# Side-chain swaps in a nanobody against a four helix bundle protein

The target is a four helix bundle protein from Bacteroidota.

Target sequence: MAKDYKELKIWQQAMDLVLMVYKATGNMPREENYGLTNQIRRAAVSIPSNIAEGESRGTKEFIQFLKIVQGSMAELETQLILTSRLNMIETNKVEDIIDFMTGVKKQTYNLINKLSKKL

Starting nanobody, numbered sequentially along the chain: QVQLVESGGGSVQAGGSLRLSCVASGDTFSNLSSGWFRQAPGKEREGVAALNKVDSDTYYADSVKGRFTVSLDNAKNTVYLQMNSLKPEDTALYYCAASKRYLQKYFPPEEYQYWGQGTQVTVSA

Here is the predicted structure of the unmutated complex.
């Protein structure tokens, strides 16, 4: 098991997810800077942030933070799909992010199960 | 740690073609972004081509667009730079570079943590 959240694969992948989101949202309309762009980036950043915070706590708390991460991924996915339907981000770029995030979702689920066995 | 070894350099006449190879060890290119840089005598090292991790997004310097193509062979853990329609101005030492991160910018050298020792390309008029 990783001894530092930075060594967790899900944290490393969540950091890549944030970078992909920031790049994909970089050319959104300026009027969205305080609207959809801001919401998307906040949802993305919360994912690695809650992994890190949860890892620094006990096992039960880590599980609760990982459930928050699952919610943030659903929020991010919804918001990214909206950008595609609004023609703000190309559909293929949105699909690439969602496909990558599916891997993060699976690993988050598996980690929750592994931690639950320790209780 | 990640180690990168370039090969495929050499001398060619203008209009010719070369393919550079960069083999990685210590990690797979599926986990890495990669870039090709070059440095001519007396000049600063400059970015030539890049291939981002995850989505395989590519980016090329204006001076090589349409002539150079970067690609990845995951089975051989090798990144290629296909260089066509070579010009004397392409003469340089070519470096392979890699990053563990999804790249925001492709050509700042500080984005890359791992570097090969370079392979020489010489293009005669």
């Amino acid at each position: 098991m990783a001894k530092d959240y930075k060594e967790l694969k899900i944290w490393q992948q969540a950091m890549d997810l944030v970078l992909m989101v920031y790049k994909a949202t970089g050319n959104m309309p300026r009027e969205e800077n305080y609207g959809l762009t801001n919401q998307i980036r906040r949802a993305a950043v919360s994912i690695p942030s809650n992994i890190a915070e949860g890892e620094s706590r006990g096992t039960k708390e880590f599980i609760q933070f990982l459930k928050i991460v699952q919610g943030s991924m659903a929020e991010l996915e919804t918001q990214l799909i909206l950008t595609s339907r609004l023609n703000m981000i190309e559909t293929n770029k949105v699909e690439d992010i969602i496909d990558f995030m599916t891997g993060v979702k699976k690993q988050t689920y598996n980690l929750i199960n592994k931690l639950s066995k320790k209780l | 740690q990640v180690q990168l070894v370039e090969s495929g350099g050499g001398s060619v006449q203008a209009g010719g073609s070369l393919r550079l190879s960069c083999v990685a060890s210590g990690d797979t290119f599926s986990n890495l972004s990669s870039g090709w840089f070059r440095q001519a005598p007396g000049k600063e090292r400059e970015g030539v081509a890049a291939l981002n991790k995850v989505d395989s997004d590519t980016y090329y310097a204006d001076s090589v667009k349409g002539r150079f193509t970067v690609s990845l062979d995951n089975a051989k853990n090798t990144v290629y730079l296909q260089m066509n329609s070579l010009k004397p101005e392409d003469t340089a030492l070519y470096y392979c570079a890699a990053s563990k991160r999804y790249l925001q910018k492709y050509f700042p050298p500080e984005e890359y943590q791992y570097w090969g020792q370079g392979t020489q390309v010489t293009v005669s008029a």

All structures and outcomes here come from computational prediction, not from measurement.

## Design 1

In the binder's CDR2 loop, Asp55 lies against the target's Asp96, which is also negative. True or false: swapping aspartate 55 to leucine is predicted to favor binding.

True. The pose shifts, and Leu55 nestles among target Met20, Lys23, Lys93 and Ile97. Relieving charge repulsion and adding nonpolar contact probably outweigh the salt bridge and hydrogen bonds lost elsewhere. This design becomes the parent, the best so far and the base for further swaps.

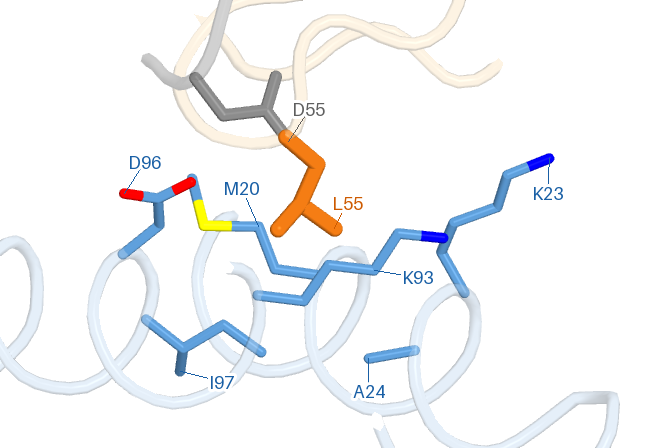
Aspartate 55 (gray) to leucine (orange), with target residues in blue, including Met20, Lys93, Asp96 and Ile97. In every panel, a dashed line is a polar contact in that particular model; the text counts only contacts that most of the models share.

## Design 2

Binder Ser33 has no consistent target contact, while Leu55 touches target Met20, Lys23, Lys93 and Ile97. What happens to binding with serine 33 to methionine and leucine 55 to aspartate?

Predicted binding deteriorates sharply, and no reliable pose emerges. Restoring the negative charge near target Asp96 plausibly hurts, though the methionine may contribute.

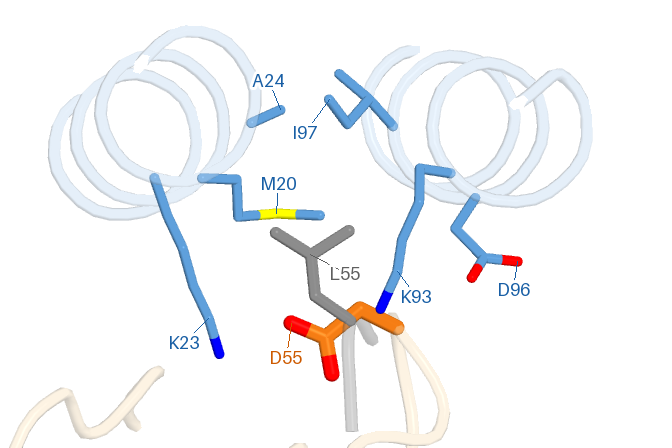
Leucine 55 to aspartate, near target Met20, Lys93, Asp96 and Ile97.

## Design 3

The parent's Tyr59 hydrogen-bonds to target Lys23. Is tyrosine 59 to arginine an upgrade or a downgrade for binding?

A large predicted downgrade. The nanobody can no longer be placed with confidence, perhaps because arginine brings a positive charge close to that lysine.

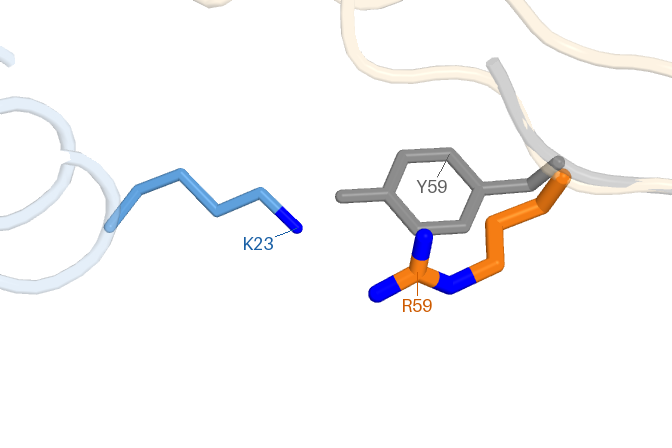
Tyrosine 59 to arginine, overlaid on the parent's pose beside target Lys23.

## Design 4

Binder Tyr59 bonds to target Lys23, and Arg101 in CDR3 forms a salt bridge with target Asp16. After tyrosine 59 to lysine and arginine 101 to lysine, does the nanobody bind more or less avidly?

Far less avidly, the prediction suggests, with no dependable pose. Lysine at 59 may repel target Lys23, and lysine at 101 lacks arginine's forked hydrogen-bonding tip. Either could be responsible.

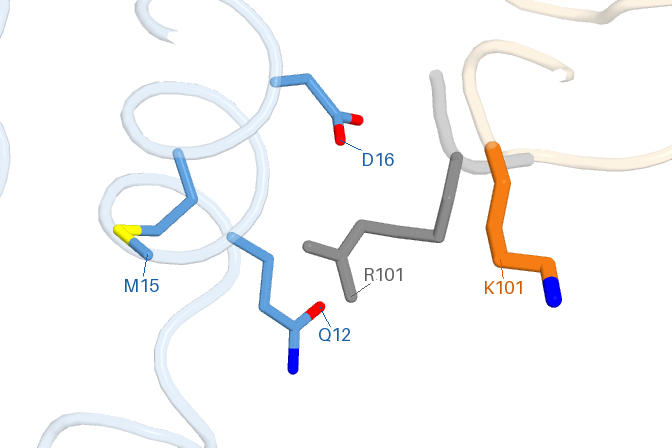
Arginine 101 to lysine, near target Gln12, Met15 and Asp16.

## Design 5

Binder Tyr102 rests on target Asp16, Leu19 and Met20, with a backbone hydrogen bond to Asp16, while Tyr59 reaches target Lys23. True or false: tyrosine 59 to leucine with tyrosine 102 to phenylalanine would favor binding.

False; the pair is predicted to disfavor it strongly. The pose becomes uncertain. Both swaps remove a hydroxyl and leucine also removes a ring, but this design cannot assign blame.

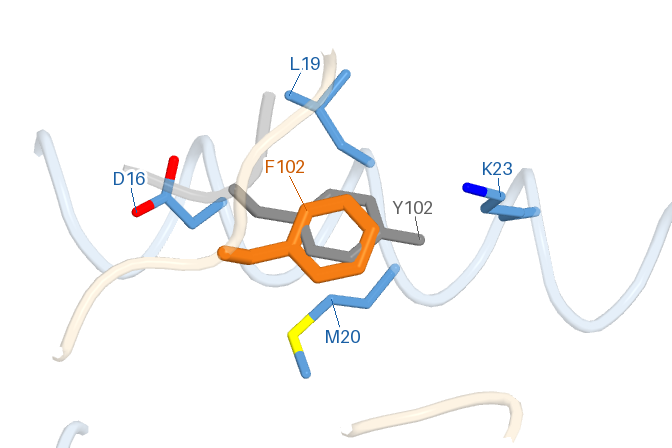
Tyrosine 102 to phenylalanine, with target Asp16, Leu19, Met20 and Lys23.

## Design 6

Binder Lys53 forms a salt bridge with target Asp16 and touches Met20; binder Tyr102 covers both, plus target Leu19. What happens to binding with lysine 53 to tyrosine and tyrosine 102 to tryptophan?

Binding is expected to deteriorate greatly. No convincing complex forms, possibly because a charge pair disappears just as two bulkier side chains crowd one stretch of helix.

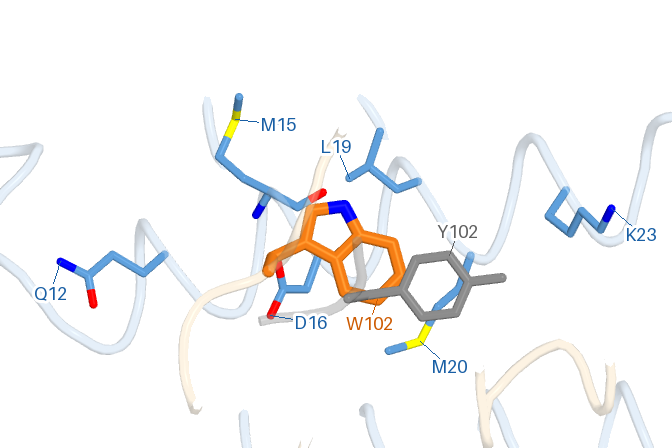
Tyrosine 102 to tryptophan, overlaid on the parent's pose near target Asp16, Leu19 and Met20.

## Design 7

Binder Val54 sits against target Met20, Asp96 and Phe100, and binder Tyr59 bonds to target Lys23. Is valine 54 to asparagine with tyrosine 59 to glutamine an upgrade or a downgrade?

A steep downgrade in the prediction, leaving the pose unresolved. Polar asparagine may suit valine's largely oily surroundings poorly, although its effect cannot be separated from the glutamine's.

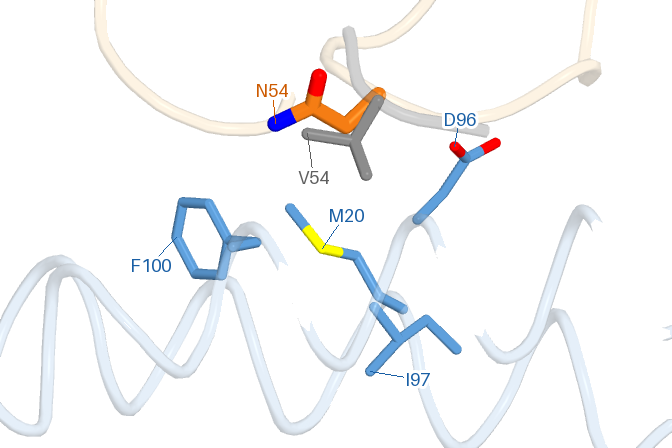
Valine 54 to asparagine, overlaid on the parent's pose among target Met20, Asp96, Ile97 and Phe100.

## Design 8

Binder Leu55 touches target Met20, Lys23, Lys93 and Ile97, while binder Tyr102 lies over target Asp16, Leu19 and Met20. After leucine 55 to tryptophan and tyrosine 102 to glutamate, is binding more or less avid?

Much less avid, as modelled, and without a trustworthy pose. Tryptophan may be too large for leucine's niche, and glutamate would replace a ring with a negative charge beside target Asp16.

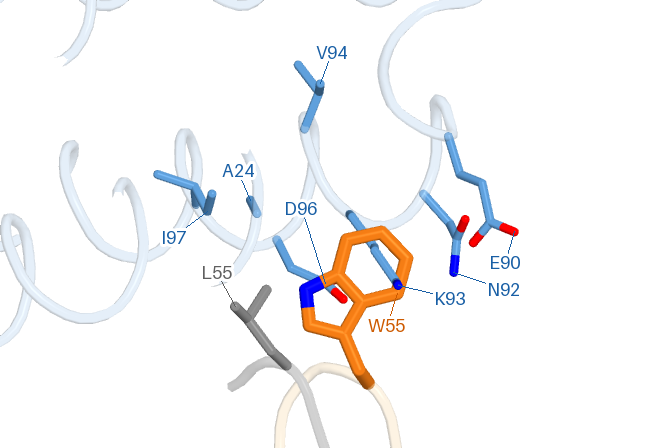
Leucine 55 to tryptophan, overlaid on the parent's pose near target Ala24, Lys93, Asp96 and Ile97.

## Design 9

The binder's Leu55 and Tyr102 both lean on target Met20 and its neighbors. True or false: leucine 55 to threonine with tyrosine 102 to glutamine would favor binding.

False; predicted binding falls steeply, and the nanobody finds no clear placement. Both replacements are smaller and more polar, so they probably cover this nonpolar patch less well.

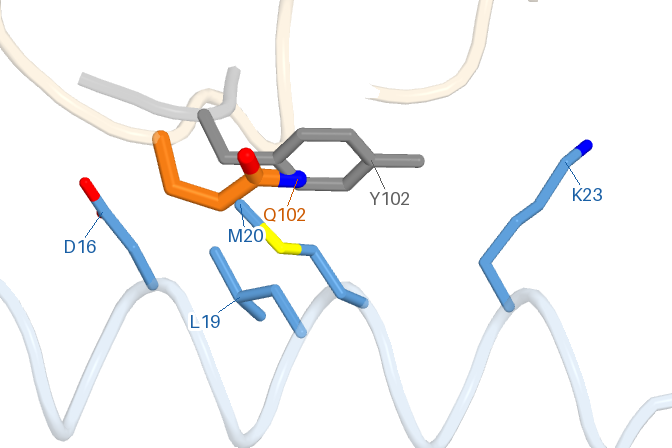
Tyrosine 102 to glutamine, overlaid on the parent's pose beside target Asp16, Leu19, Met20 and Lys23.

## Design 10

Binder Tyr59 bonds to target Lys23, and binder Gln104 touches target Leu19. What happens to binding with tyrosine 59 to aspartate and glutamine 104 to tryptophan?

Predicted binding improves, and both swaps join Leu55 in the new parent. Trp104 lies against target Tyr22 and Lys23, whereas Asp59 makes no lasting contact, and a few CDR2 contacts lapse. The broad indole ring may supply the gain, or aspartate may suit the lysine's positive surroundings. Either way, Tyr59's hydrogen bond is dispensable here, so its loss alone may not explain the earlier setbacks.

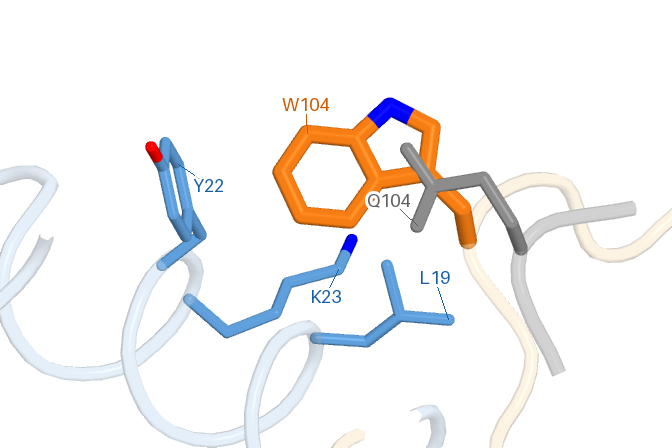
Glutamine 104 to tryptophan, with target Leu19, Tyr22 and Lys23.

## Design 11

Binder Tyr102 now spans target Asp16, Leu19, Met20 and Lys23, keeping its backbone hydrogen bond. Is tyrosine 102 to methionine an upgrade or a downgrade?

A major computed downgrade, with no settled pose. This lone swap suggests that hydrophobicity is not enough: a flexible chain probably cannot replace a flat ring against the helix.

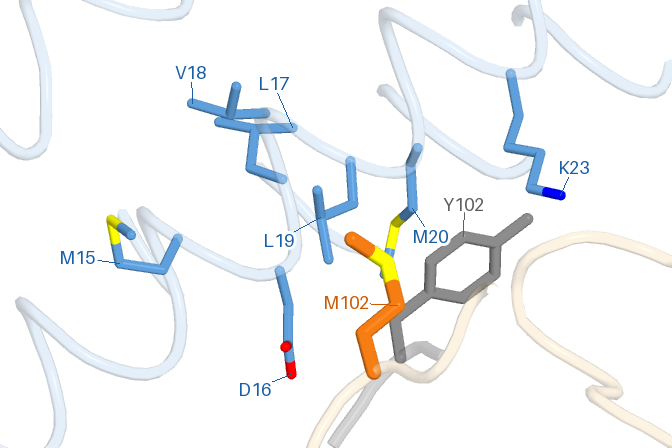
Tyrosine 102 to methionine, overlaid on the parent's pose near target Asp16, Leu19, Met20 and Lys23.

## Design 12

Binder Leu103 only grazes target Lys23. After leucine 103 to alanine, does the nanobody bind more or less avidly?

Far less avidly, by prediction. Ala103 has no regular contact, and binder Tyr102 loses touch with target Lys23. Yet binder Leu55 and Asp57 gain contact with that lysine, and Arg101 gains a salt bridge to target Asp16. The contacts do not explain so large a drop; leucine may help shape CDR3.

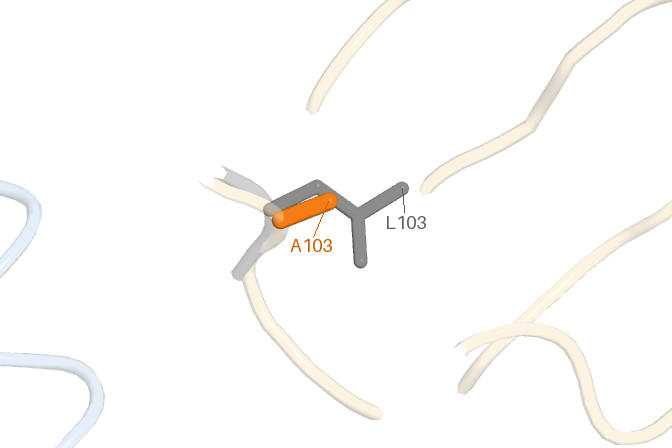
Leucine 103 to alanine, with no target residue near enough to show.

## Design 13

Binder Tyr102 covers target Asp16, Leu19, Met20 and Lys23, while binder Tyr106 just brushes that lysine. True or false: tyrosine 102 to phenylalanine with tyrosine 106 to asparagine would favor binding.

True, according to the prediction, and this becomes the parent. Phe102 keeps the tyrosine's contacts, so the hydroxyl appears unnecessary, and Asn106 stays marginal. Binder Leu55 gains contact with target Ala24 and a backbone hydrogen bond to Asp96, and binder Asp57 pairs with target Lys23. Meanwhile, binder Lys53 loses its salt bridge and Val54 leaves target Asp96 and Phe100. This resettling may account for the gain, but neither swap can take sole credit.

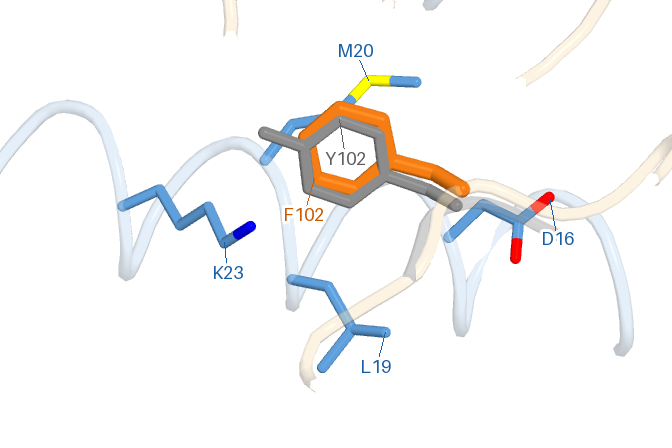
Tyrosine 102 to phenylalanine, against target Asp16, Leu19, Met20 and Lys23.

## Design 14

Binder Phe102 lies on target Asp16, Leu19, Met20 and Lys23, and binder Trp104 on target Leu19, Tyr22 and Lys23. What happens to binding with phenylalanine 102 to tryptophan and tryptophan 104 to glutamine?

Modelled binding deteriorates severely, and the pose is no longer credible. Tryptophan may be too bulky at 102, consistent with design 6, while glutamine gives up the aromatic surface at 104.

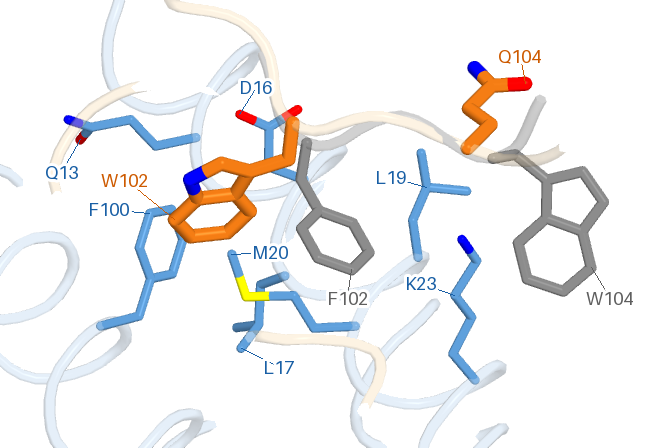
Phenylalanine 102 to tryptophan and tryptophan 104 to glutamine, overlaid on the parent's pose near target Asp16, Leu19, Met20 and Lys23.

## Design 15

Binder Phe102 covers the patch around target Leu19 and Met20, and binder Leu103 makes a backbone hydrogen bond to target Lys23. Is phenylalanine 102 to leucine with leucine 103 to isoleucine an upgrade or a downgrade?

A large predicted downgrade, with no secure placement. Losing the ring fits the methionine result, though isoleucine's branching near the backbone could also disturb the loop.

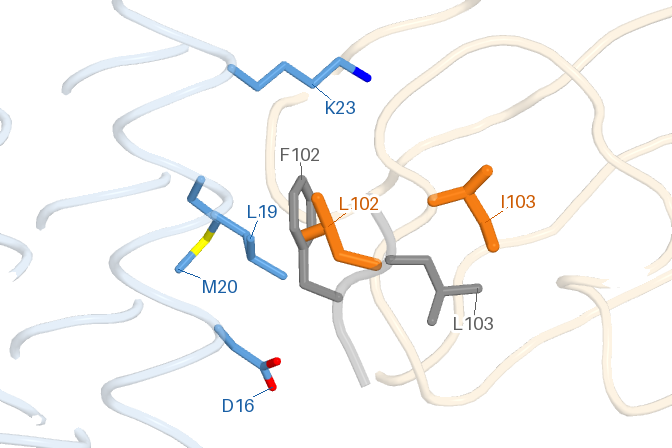
Phenylalanine 102 to leucine and leucine 103 to isoleucine, with target Asp16, Leu19, Met20 and Lys23.

## What this target wants

Design 13 is the best overall, with a confidently modelled interface and far better predicted binding than the start. It carries Leu55, Asp59, Phe102, Trp104 and Asn106.

Final sequence: QVQLVESGGGSVQAGGSLRLSCVASGDTFSNLSSGWFRQAPGKEREGVAALNKVLSDTDYADSVKGRFTVSLDNAKNTVYLQMNSLKPEDTALYYCAASKRFLWKNFPPEEYQYWGQGTQVTVSA

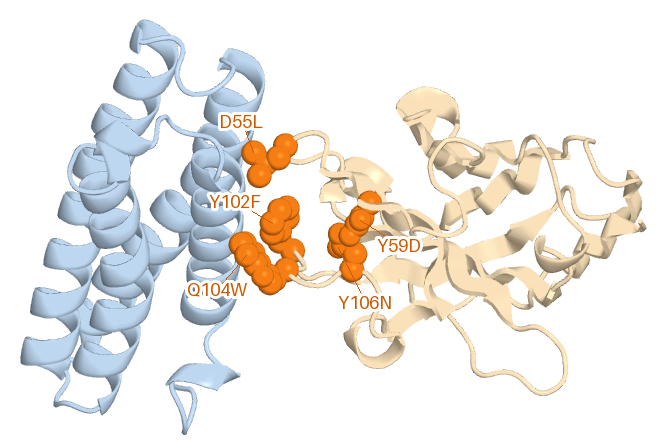
The final complex, with the target pale blue, the binder pale orange and the side chains changed from the start as orange spheres.

The predictions favor nonpolar cover over target Leu19, Met20 and their neighbors. In CDR2, that means Val54 and a medium-sized hydrophobe, leucine, at 55. In CDR3, it means phenylalanine or tyrosine at 102, leucine at 103, and probably tryptophan at 104, reaching target Tyr22. Complementary charges flank this patch: binder Asp57 pairs with target Lys23, and binder Arg101 with target Asp16. The individual value of binder Asp59 and Asn106 remains unknown.

The predictions disfavor aspartate at 55, arginine at 59, methionine at 102 and alanine at 103. Paired swaps also suggest, less firmly, avoiding a polar residue at 54, an oversized or polar one at 55, and tryptophan or any ringless side chain at 102.